Scientist: An aspartate sits in a loop between two short helices of our target, a Halobacterial output domain-containing protein from Natrialbaceae, and the starting nanobody meets it from more than one side. Here are the chains.

Target, possibly one domain of the protein: MARDNELVLEITEAVAEREGVDIIELESSLHEAIDTEALESLLATPGVEASVTFTYCGYTVEVDGDGEIRVSEPTPDATPTKAKA

Starting nanobody: QVQLQESGGGLVQPGGSLRLSCAASGDISSLHSTGWYRQSPGKQRELVATIASGGGTIHVYSVKGRFTISRENAKNAWYLQMNSLKPEDTGVYYCHAKDYLYRHSWGQGTQVTVSS

How do they fit together?

Colleague: With each chain numbered sequentially, rather than by an antibody scheme, that aspartate is the target's Asp35. The binder's CDR1 and CDR3 reach it, while CDR2 covers a hydrophobic patch and pairs with a target strand. All the structures and mutation effects here are computed predictions, with nothing measured.

Scientist: The first step is A52K. The binder's Ala52, in CDR2, rests against the target's Ile34. What happens?

Colleague: It gives a large predicted loss, with no reliable binding pose. A long, charged side chain probably cannot fit against that hydrophobic residue.

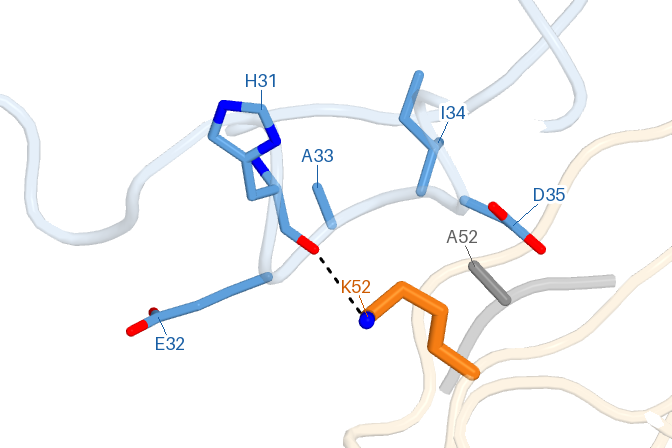
A52K near the target's His31 to Asp35, with the old side chain gray, the new one orange and target residues blue. The close-ups each come from a single predicted structure, whose polar contacts are dashed; some don't hold up in repeat predictions, and the text doesn't count them.

Scientist: And S33K? Ser33, in the binder's CDR1, touches the target's Asp35 and hydrogen-bonds to it.

Colleague: It ranks far lower, and the complex becomes uncertain. Lysine offers the opposite charge, but may be too long to replace a close serine hydrogen bond.

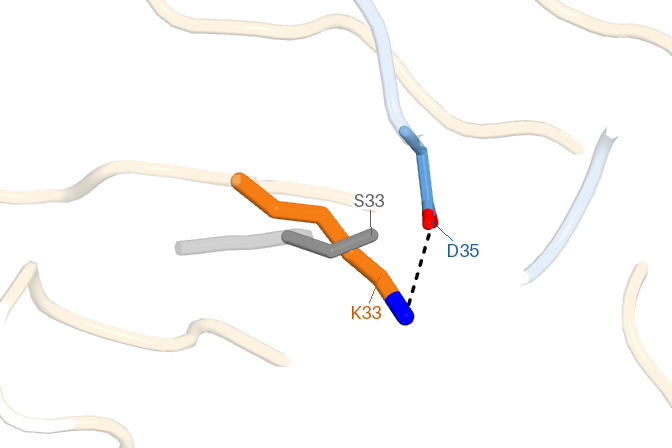
S33K beside the target's Asp35.

Scientist: In CDR3, the binder's Tyr102 lies against the target's Glu37. What does Y102T do?

Colleague: Predicted binding is about the same, so the baseline stays. Threonine makes no lasting contact, which suggests the ring contributes little.

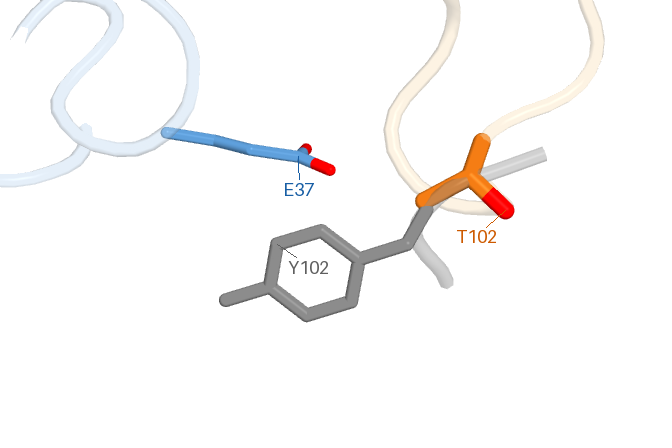
Y102T beside the target's Glu37.

Scientist: What about Y102V, replacing that same ring on Glu37?

Colleague: Again there is no appreciable change. Valine only grazes the glutamate, consistent with a tolerant position. Tyrosine stays.

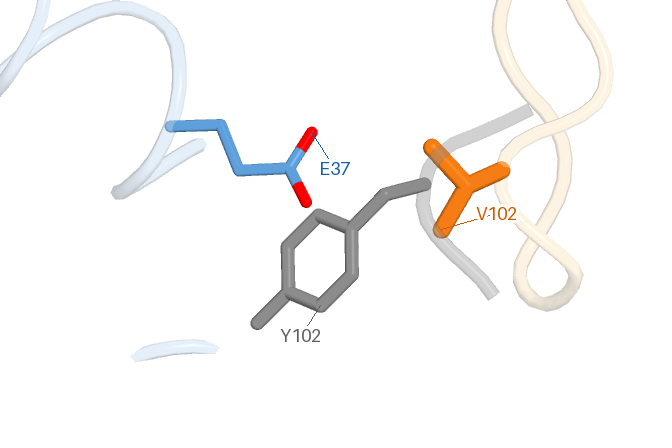
Y102V beside the target's Glu37.

Scientist: How about A52V, where the alanine touches the target's Ile34?

Colleague: The modelled interface improves, and this becomes the baseline. Valine touches both Ile34 and Asp35, probably filling space that alanine leaves empty. The gain comes even though the binder's Gly54 and Gly56 lose backbone hydrogen bonds to the target's Glu32 and Ala33, and its Ile58 leaves Ile34.

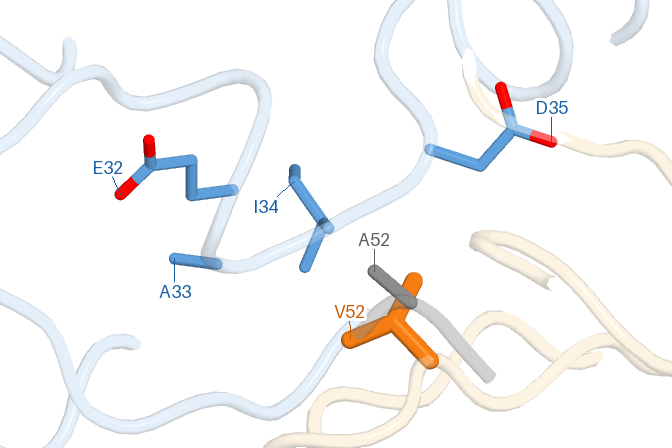
A52V with the target's Glu32, Ala33, Ile34 and Asp35.

Scientist: Next is V52I/G55P/T57I, all in CDR2. The binder's Val52 sits on Ile34 and Asp35, Gly55 has no regular partner, and Thr57 hydrogen-bonds to the backbone of the target's Thr53.

Colleague: That is predicted to bind much more weakly, without a dependable pose. Proline could distort the turn, and isoleucine at 57 lacks threonine's hydroxyl, but no single mutation can be blamed.

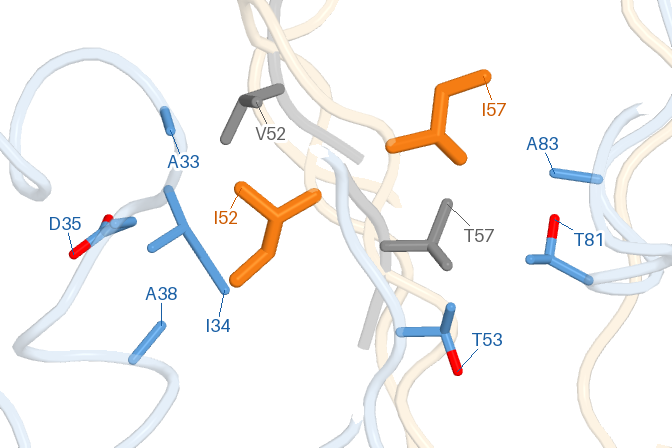
V52I and T57I with target residues including Ile34, Asp35 and Thr53.

Scientist: Then G55Y alone, at that glycine with no steady contact?

Colleague: The predicted loss is large, and no convincing complex forms. Lost contacts cannot explain it. Perhaps the turn needs backbone angles that glycine adopts easily, or has no room for a ring.

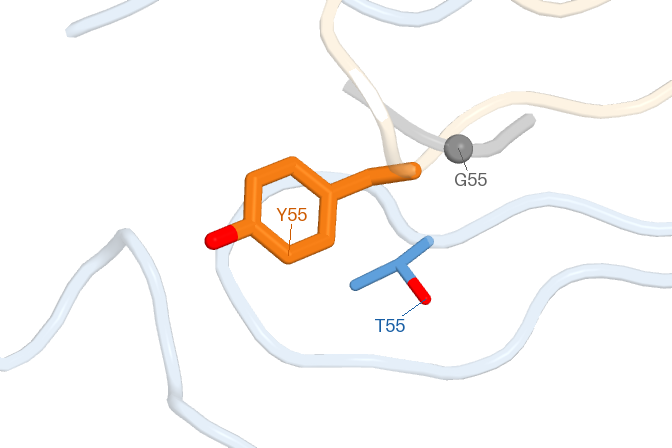
G55Y near the target's Thr55.

Scientist: Consider V52D/T57I/I58V. The binder's Val52 covers Ile34 and Asp35, Thr57 bonds to Thr53, and Ile58 touches the target's Asp35, Leu39 and Val52.

Colleague: It ranks far below the baseline, with the pose unresolved. Aspartate at 52 would put a negative charge beside the target's Asp35, a plausible cause, though the other mutations may contribute.

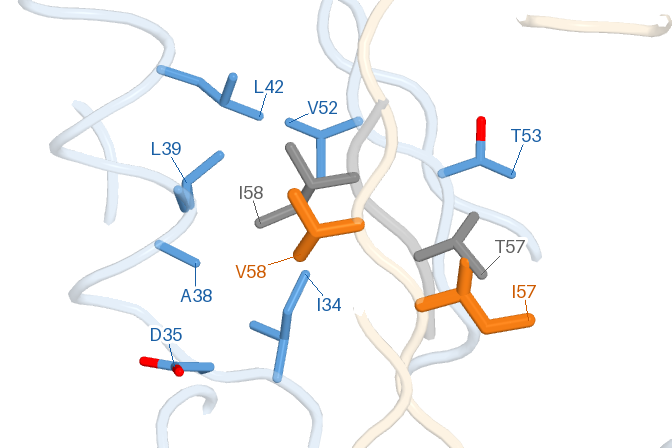
T57I and I58V with target residues including Leu39, Val52 and Thr53.

Scientist: What does G55F do at the same noncontacting glycine?

Colleague: It is predicted to diminish binding sharply, again leaving no trustworthy pose. Since both aromatics do this, bulk or lost flexibility seems a likelier cause than tyrosine's hydroxyl.

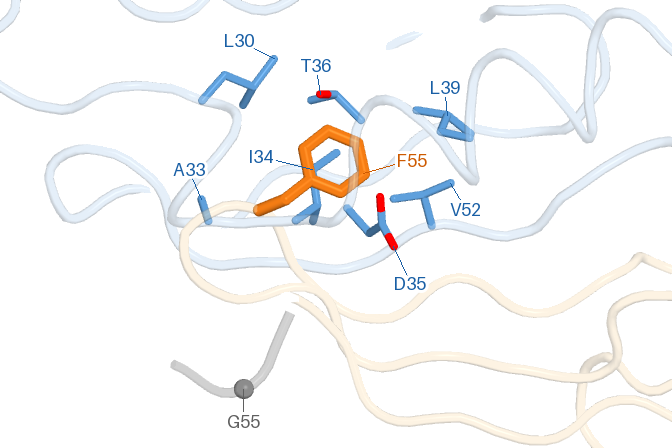
G55F laid onto the earlier pose, with target residues including Ala33, Ile34 and Asp35.

Scientist: And I58W, where the binder's isoleucine meets the target's Asp35, Leu39 and Val52?

Colleague: The modelled interface deteriorates severely, and the binder's placement is uncertain. The patch is largely hydrophobic, but a broad, rigid indole is probably the wrong shape for it.

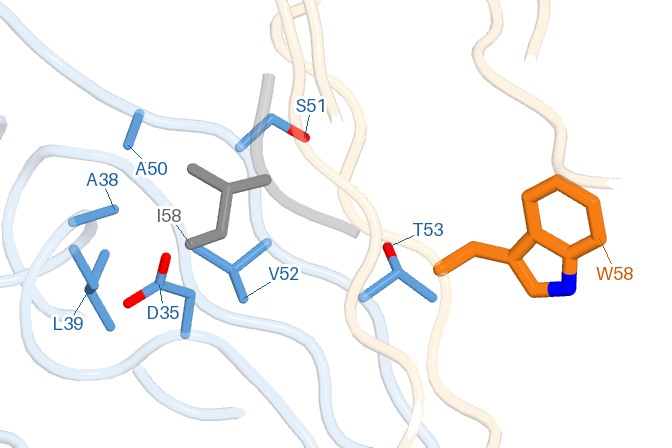
I58W laid onto the earlier pose, with target residues including Asp35, Leu39 and Val52.

Scientist: Next door, the binder's His59 makes a backbone hydrogen bond with the target's Ser51. How does H59T fare?

Colleague: It ranks lower. That bond disappears, threonine just brushes the target's Val52, and the binder's Tyr61 loses contact with the target's Ala50. Looser strand pairing may be responsible, though the contacts don't show why threonine would loosen it.

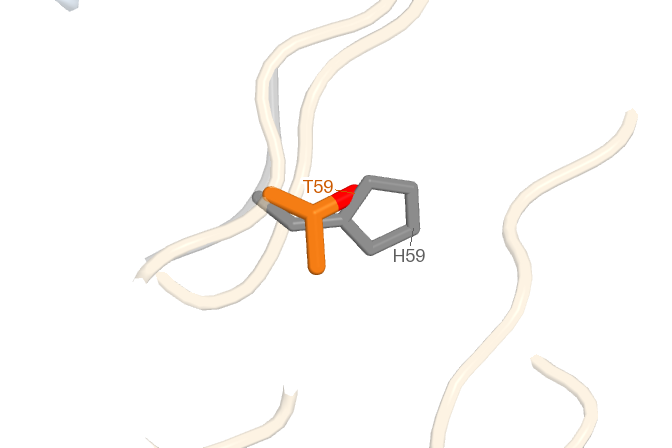
H59T, with the old binder laid onto the new pose and no target residue close enough to draw.

Scientist: Now H32Y/S33P/T57S. In CDR1, His32 bonds to the backbone of the target's His31 and touches Asp35, while Ser33 bonds to Asp35. Thr57 holds the Thr53 backbone.

Colleague: Together they bring a large predicted loss and no credible pose. Proline cannot donate serine's hydrogen bond, which may matter, but this step doesn't separate the mutations.

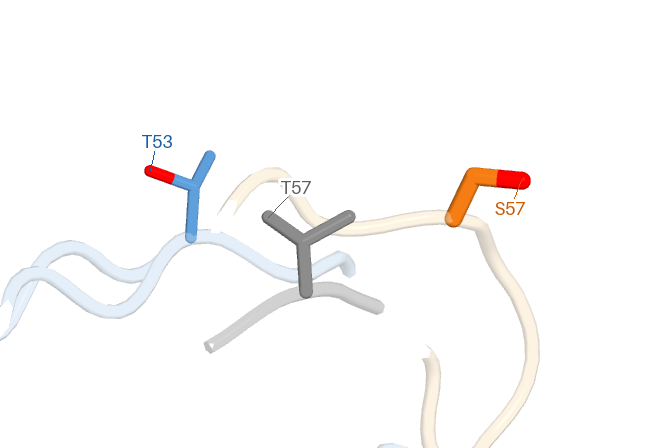
T57S laid onto the earlier pose, beside the target's Thr53.

Scientist: The binder's Lys98, in CDR3, forms salt bridges with the target's Asp35 and Glu37. What about K98Y?

Colleague: It is predicted to bind more weakly. Tyrosine touches and hydrogen-bonds to Asp35, but both salt bridges go. The pose also shifts, so the binder's His59 pairs with the target's Thr53 in place of Thr57, and Tyr61 pairs with Ser51. The acidic pair probably prefers a positive charge.

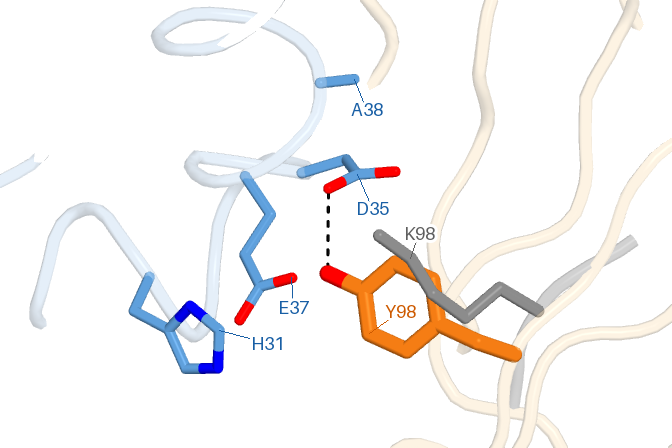
K98Y with the target's His31, Asp35, Glu37 and Ala38.

Scientist: Take S33Y/V52R/Y102T. These replace the serine bonded to Asp35, the valine on Ile34 and Asp35, and the tyrosine on Glu37.

Colleague: That ranks much lower, with no well-defined complex. Y102T was neutral alone, so suspicion falls on the large side chains at 33 and 52, both positions where lysine also brought a loss.

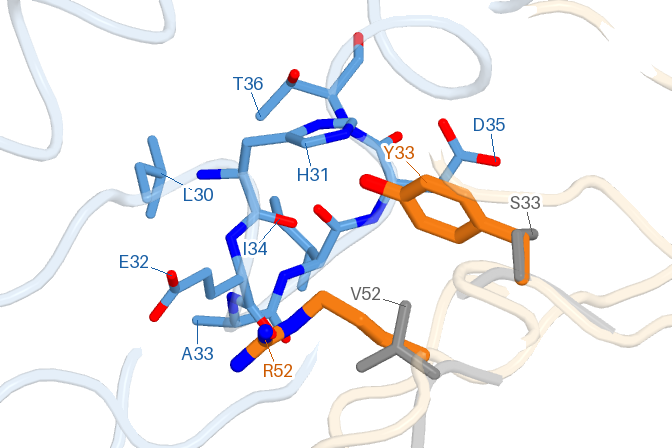
S33Y and V52R laid onto the earlier pose, with the target's Leu30 to Thr36.

Scientist: What about H32R/I58M/H59Y? The binder's His32 contacts His31 and Asp35, Ile58 touches the target's Asp35, Leu39 and Val52, and His59 pairs with Ser51.

Colleague: This is predicted to boost binding, and it becomes the baseline, keeping A52V. Arg32 bonds to the backbone of the target's His31 and Ile34. Met58 reaches the target's Ile34, Ala38, Leu39, Val52 and Phe54.

The pose shifts too. Tyr59 takes over backbone pairing with Thr53 from Thr57, and Tyr61 pairs with Ser51. The binder's Thr50 gains contact with Asp35, while its Leu47 leaves the target's Leu42. Flexible methionine may suit the patch better, but the credit belongs to the set. K98Y gave similar strand pairing with a loss, so that pairing alone seems insufficient.

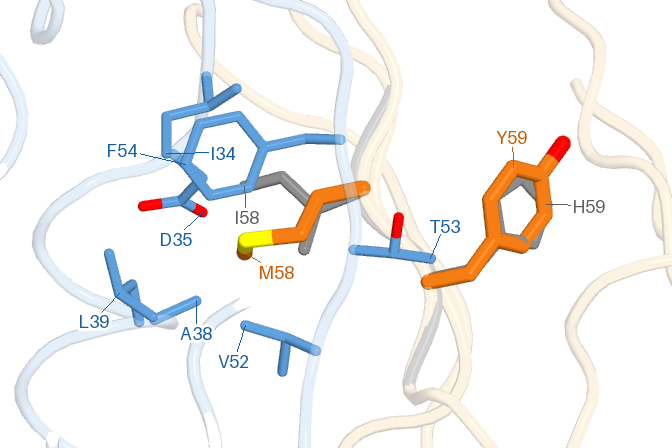
I58M and H59Y, with the old binder laid onto the new pose and target residues including Ile34, Leu39, Thr53 and Phe54.

Scientist: From there, G56T/Y59S/Y102W. The binder's Gly56 skims the target's Ala33, Tyr59 pairs with Thr53, and Tyr102 lies on Glu37.

Colleague: The modelled interface deteriorates greatly. Yet Thr56 rests against Ala33, Ser59 keeps the backbone bond, and Trp102 still touches Glu37. These contacts don't explain the loss.

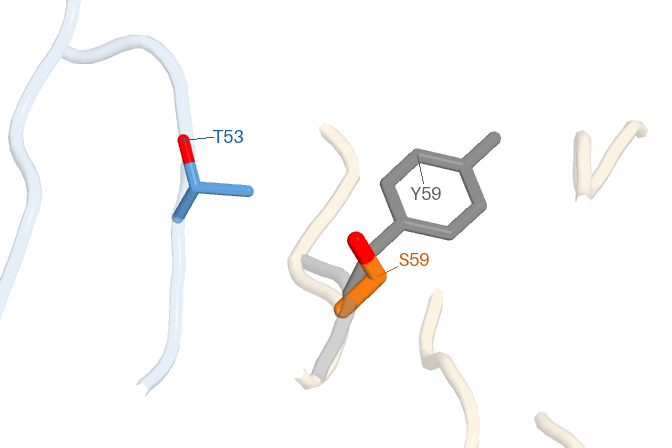
Y59S beside the target's Thr53.

Scientist: And S33R/V52E/Y59N, replacing the binder residues that bond to Asp35, cover Ile34 and Asp35, and pair with Thr53?

Colleague: Predicted binding falls steeply, and no pose is reliable. Arginine may crowd position 33, and glutamate may be repelled by Asp35, though neither is isolated here.

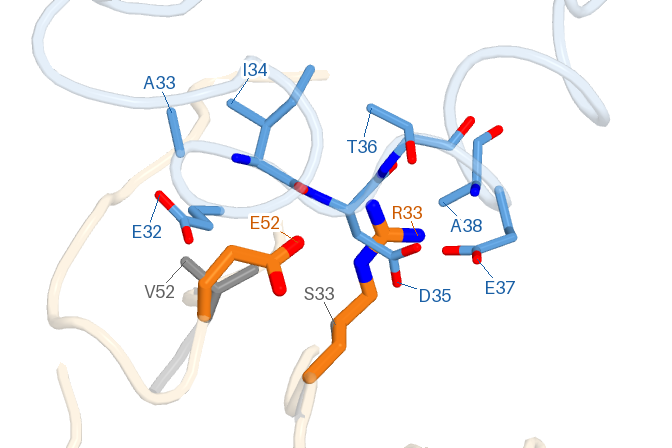
S33R and V52E laid onto the earlier pose, with the target's Glu32 to Ala38.

Scientist: How does V52Q/Y59H/K98R fare? The valine sits on Ile34 and Asp35, the tyrosine pairs with Thr53, and the lysine bridges Asp35 and Glu37.

Colleague: It ranks far lower, with no settled arrangement. Arginine keeps the charge and histidine worked in earlier baselines, so the longer, polar glutamine at 52 is a reasonable suspect, but an unproven one.

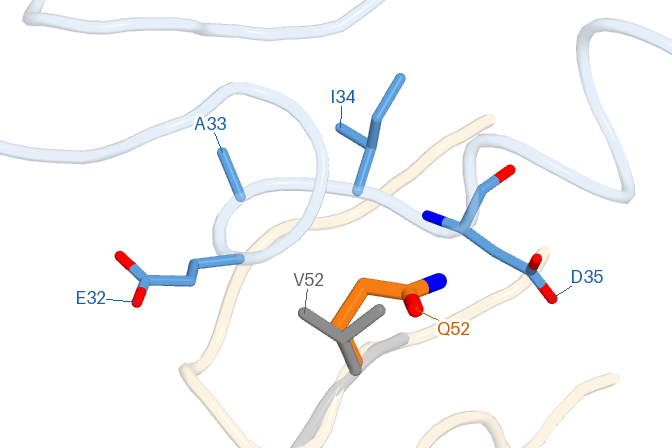
V52Q laid onto the earlier pose, with the target's Glu32 to Asp35.

Scientist: What does Y100R do? The binder's Tyr100, in CDR3, has no consistent target contact.

Colleague: The ranking is essentially unchanged, and the baseline stays. Arginine finds no steady partner either, so extra positive charge here seems to offer nothing, even against an acidic target.

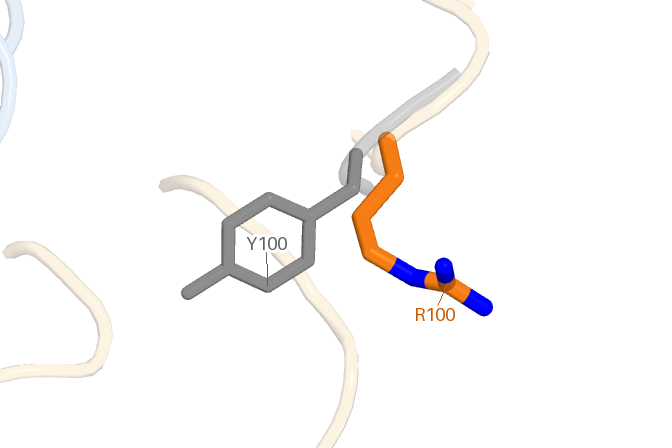
Y100R, with no target residue close enough to draw.

Scientist: Which design is best overall?

Colleague: The one carrying H32R/A52V/I58M/H59Y. It is predicted to bind far more tightly than the start, although its modelled interface is only moderately confident.

Final nanobody: QVQLQESGGGLVQPGGSLRLSCAASGDISSLRSTGWYRQSPGKQRELVATIVSGGGTMYVYSVKGRFTISRENAKNAWYLQMNSLKPEDTGVYYCHAKDYLYRHSWGQGTQVTVSS

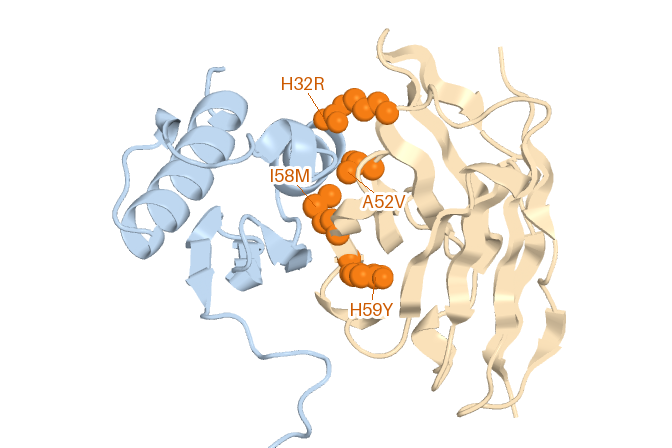
The whole final complex, with the target pale blue, the binder pale orange and the side chains that differ from the start as orange spheres.

Scientist: So what does this target want from a binder?

Colleague: The predictions favor a close fit around the target's Asp35, with a small hydrogen-bonding serine at binder position 33 and lysine at 98 bridging Asp35 and Glu37. They favor compact, hydrophobic valine at 52, against Ile34. Arg32, Met58 and Tyr59 are favored as a group, bonding to the target's backbone, covering its hydrophobic patch and pairing with its strand. Framework residues extend that edge, with Tyr61 pairing with the target's Ser51 and Lys64 forming a salt bridge to its Glu62.

On the binder, the predictions argue against long or charged side chains at 33 and 52, aromatics in place of Gly55, tryptophan at 58, threonine at 59 and losing the charge at 98. Positions 100 and 102 tolerate the single mutations tried, without any predicted gain.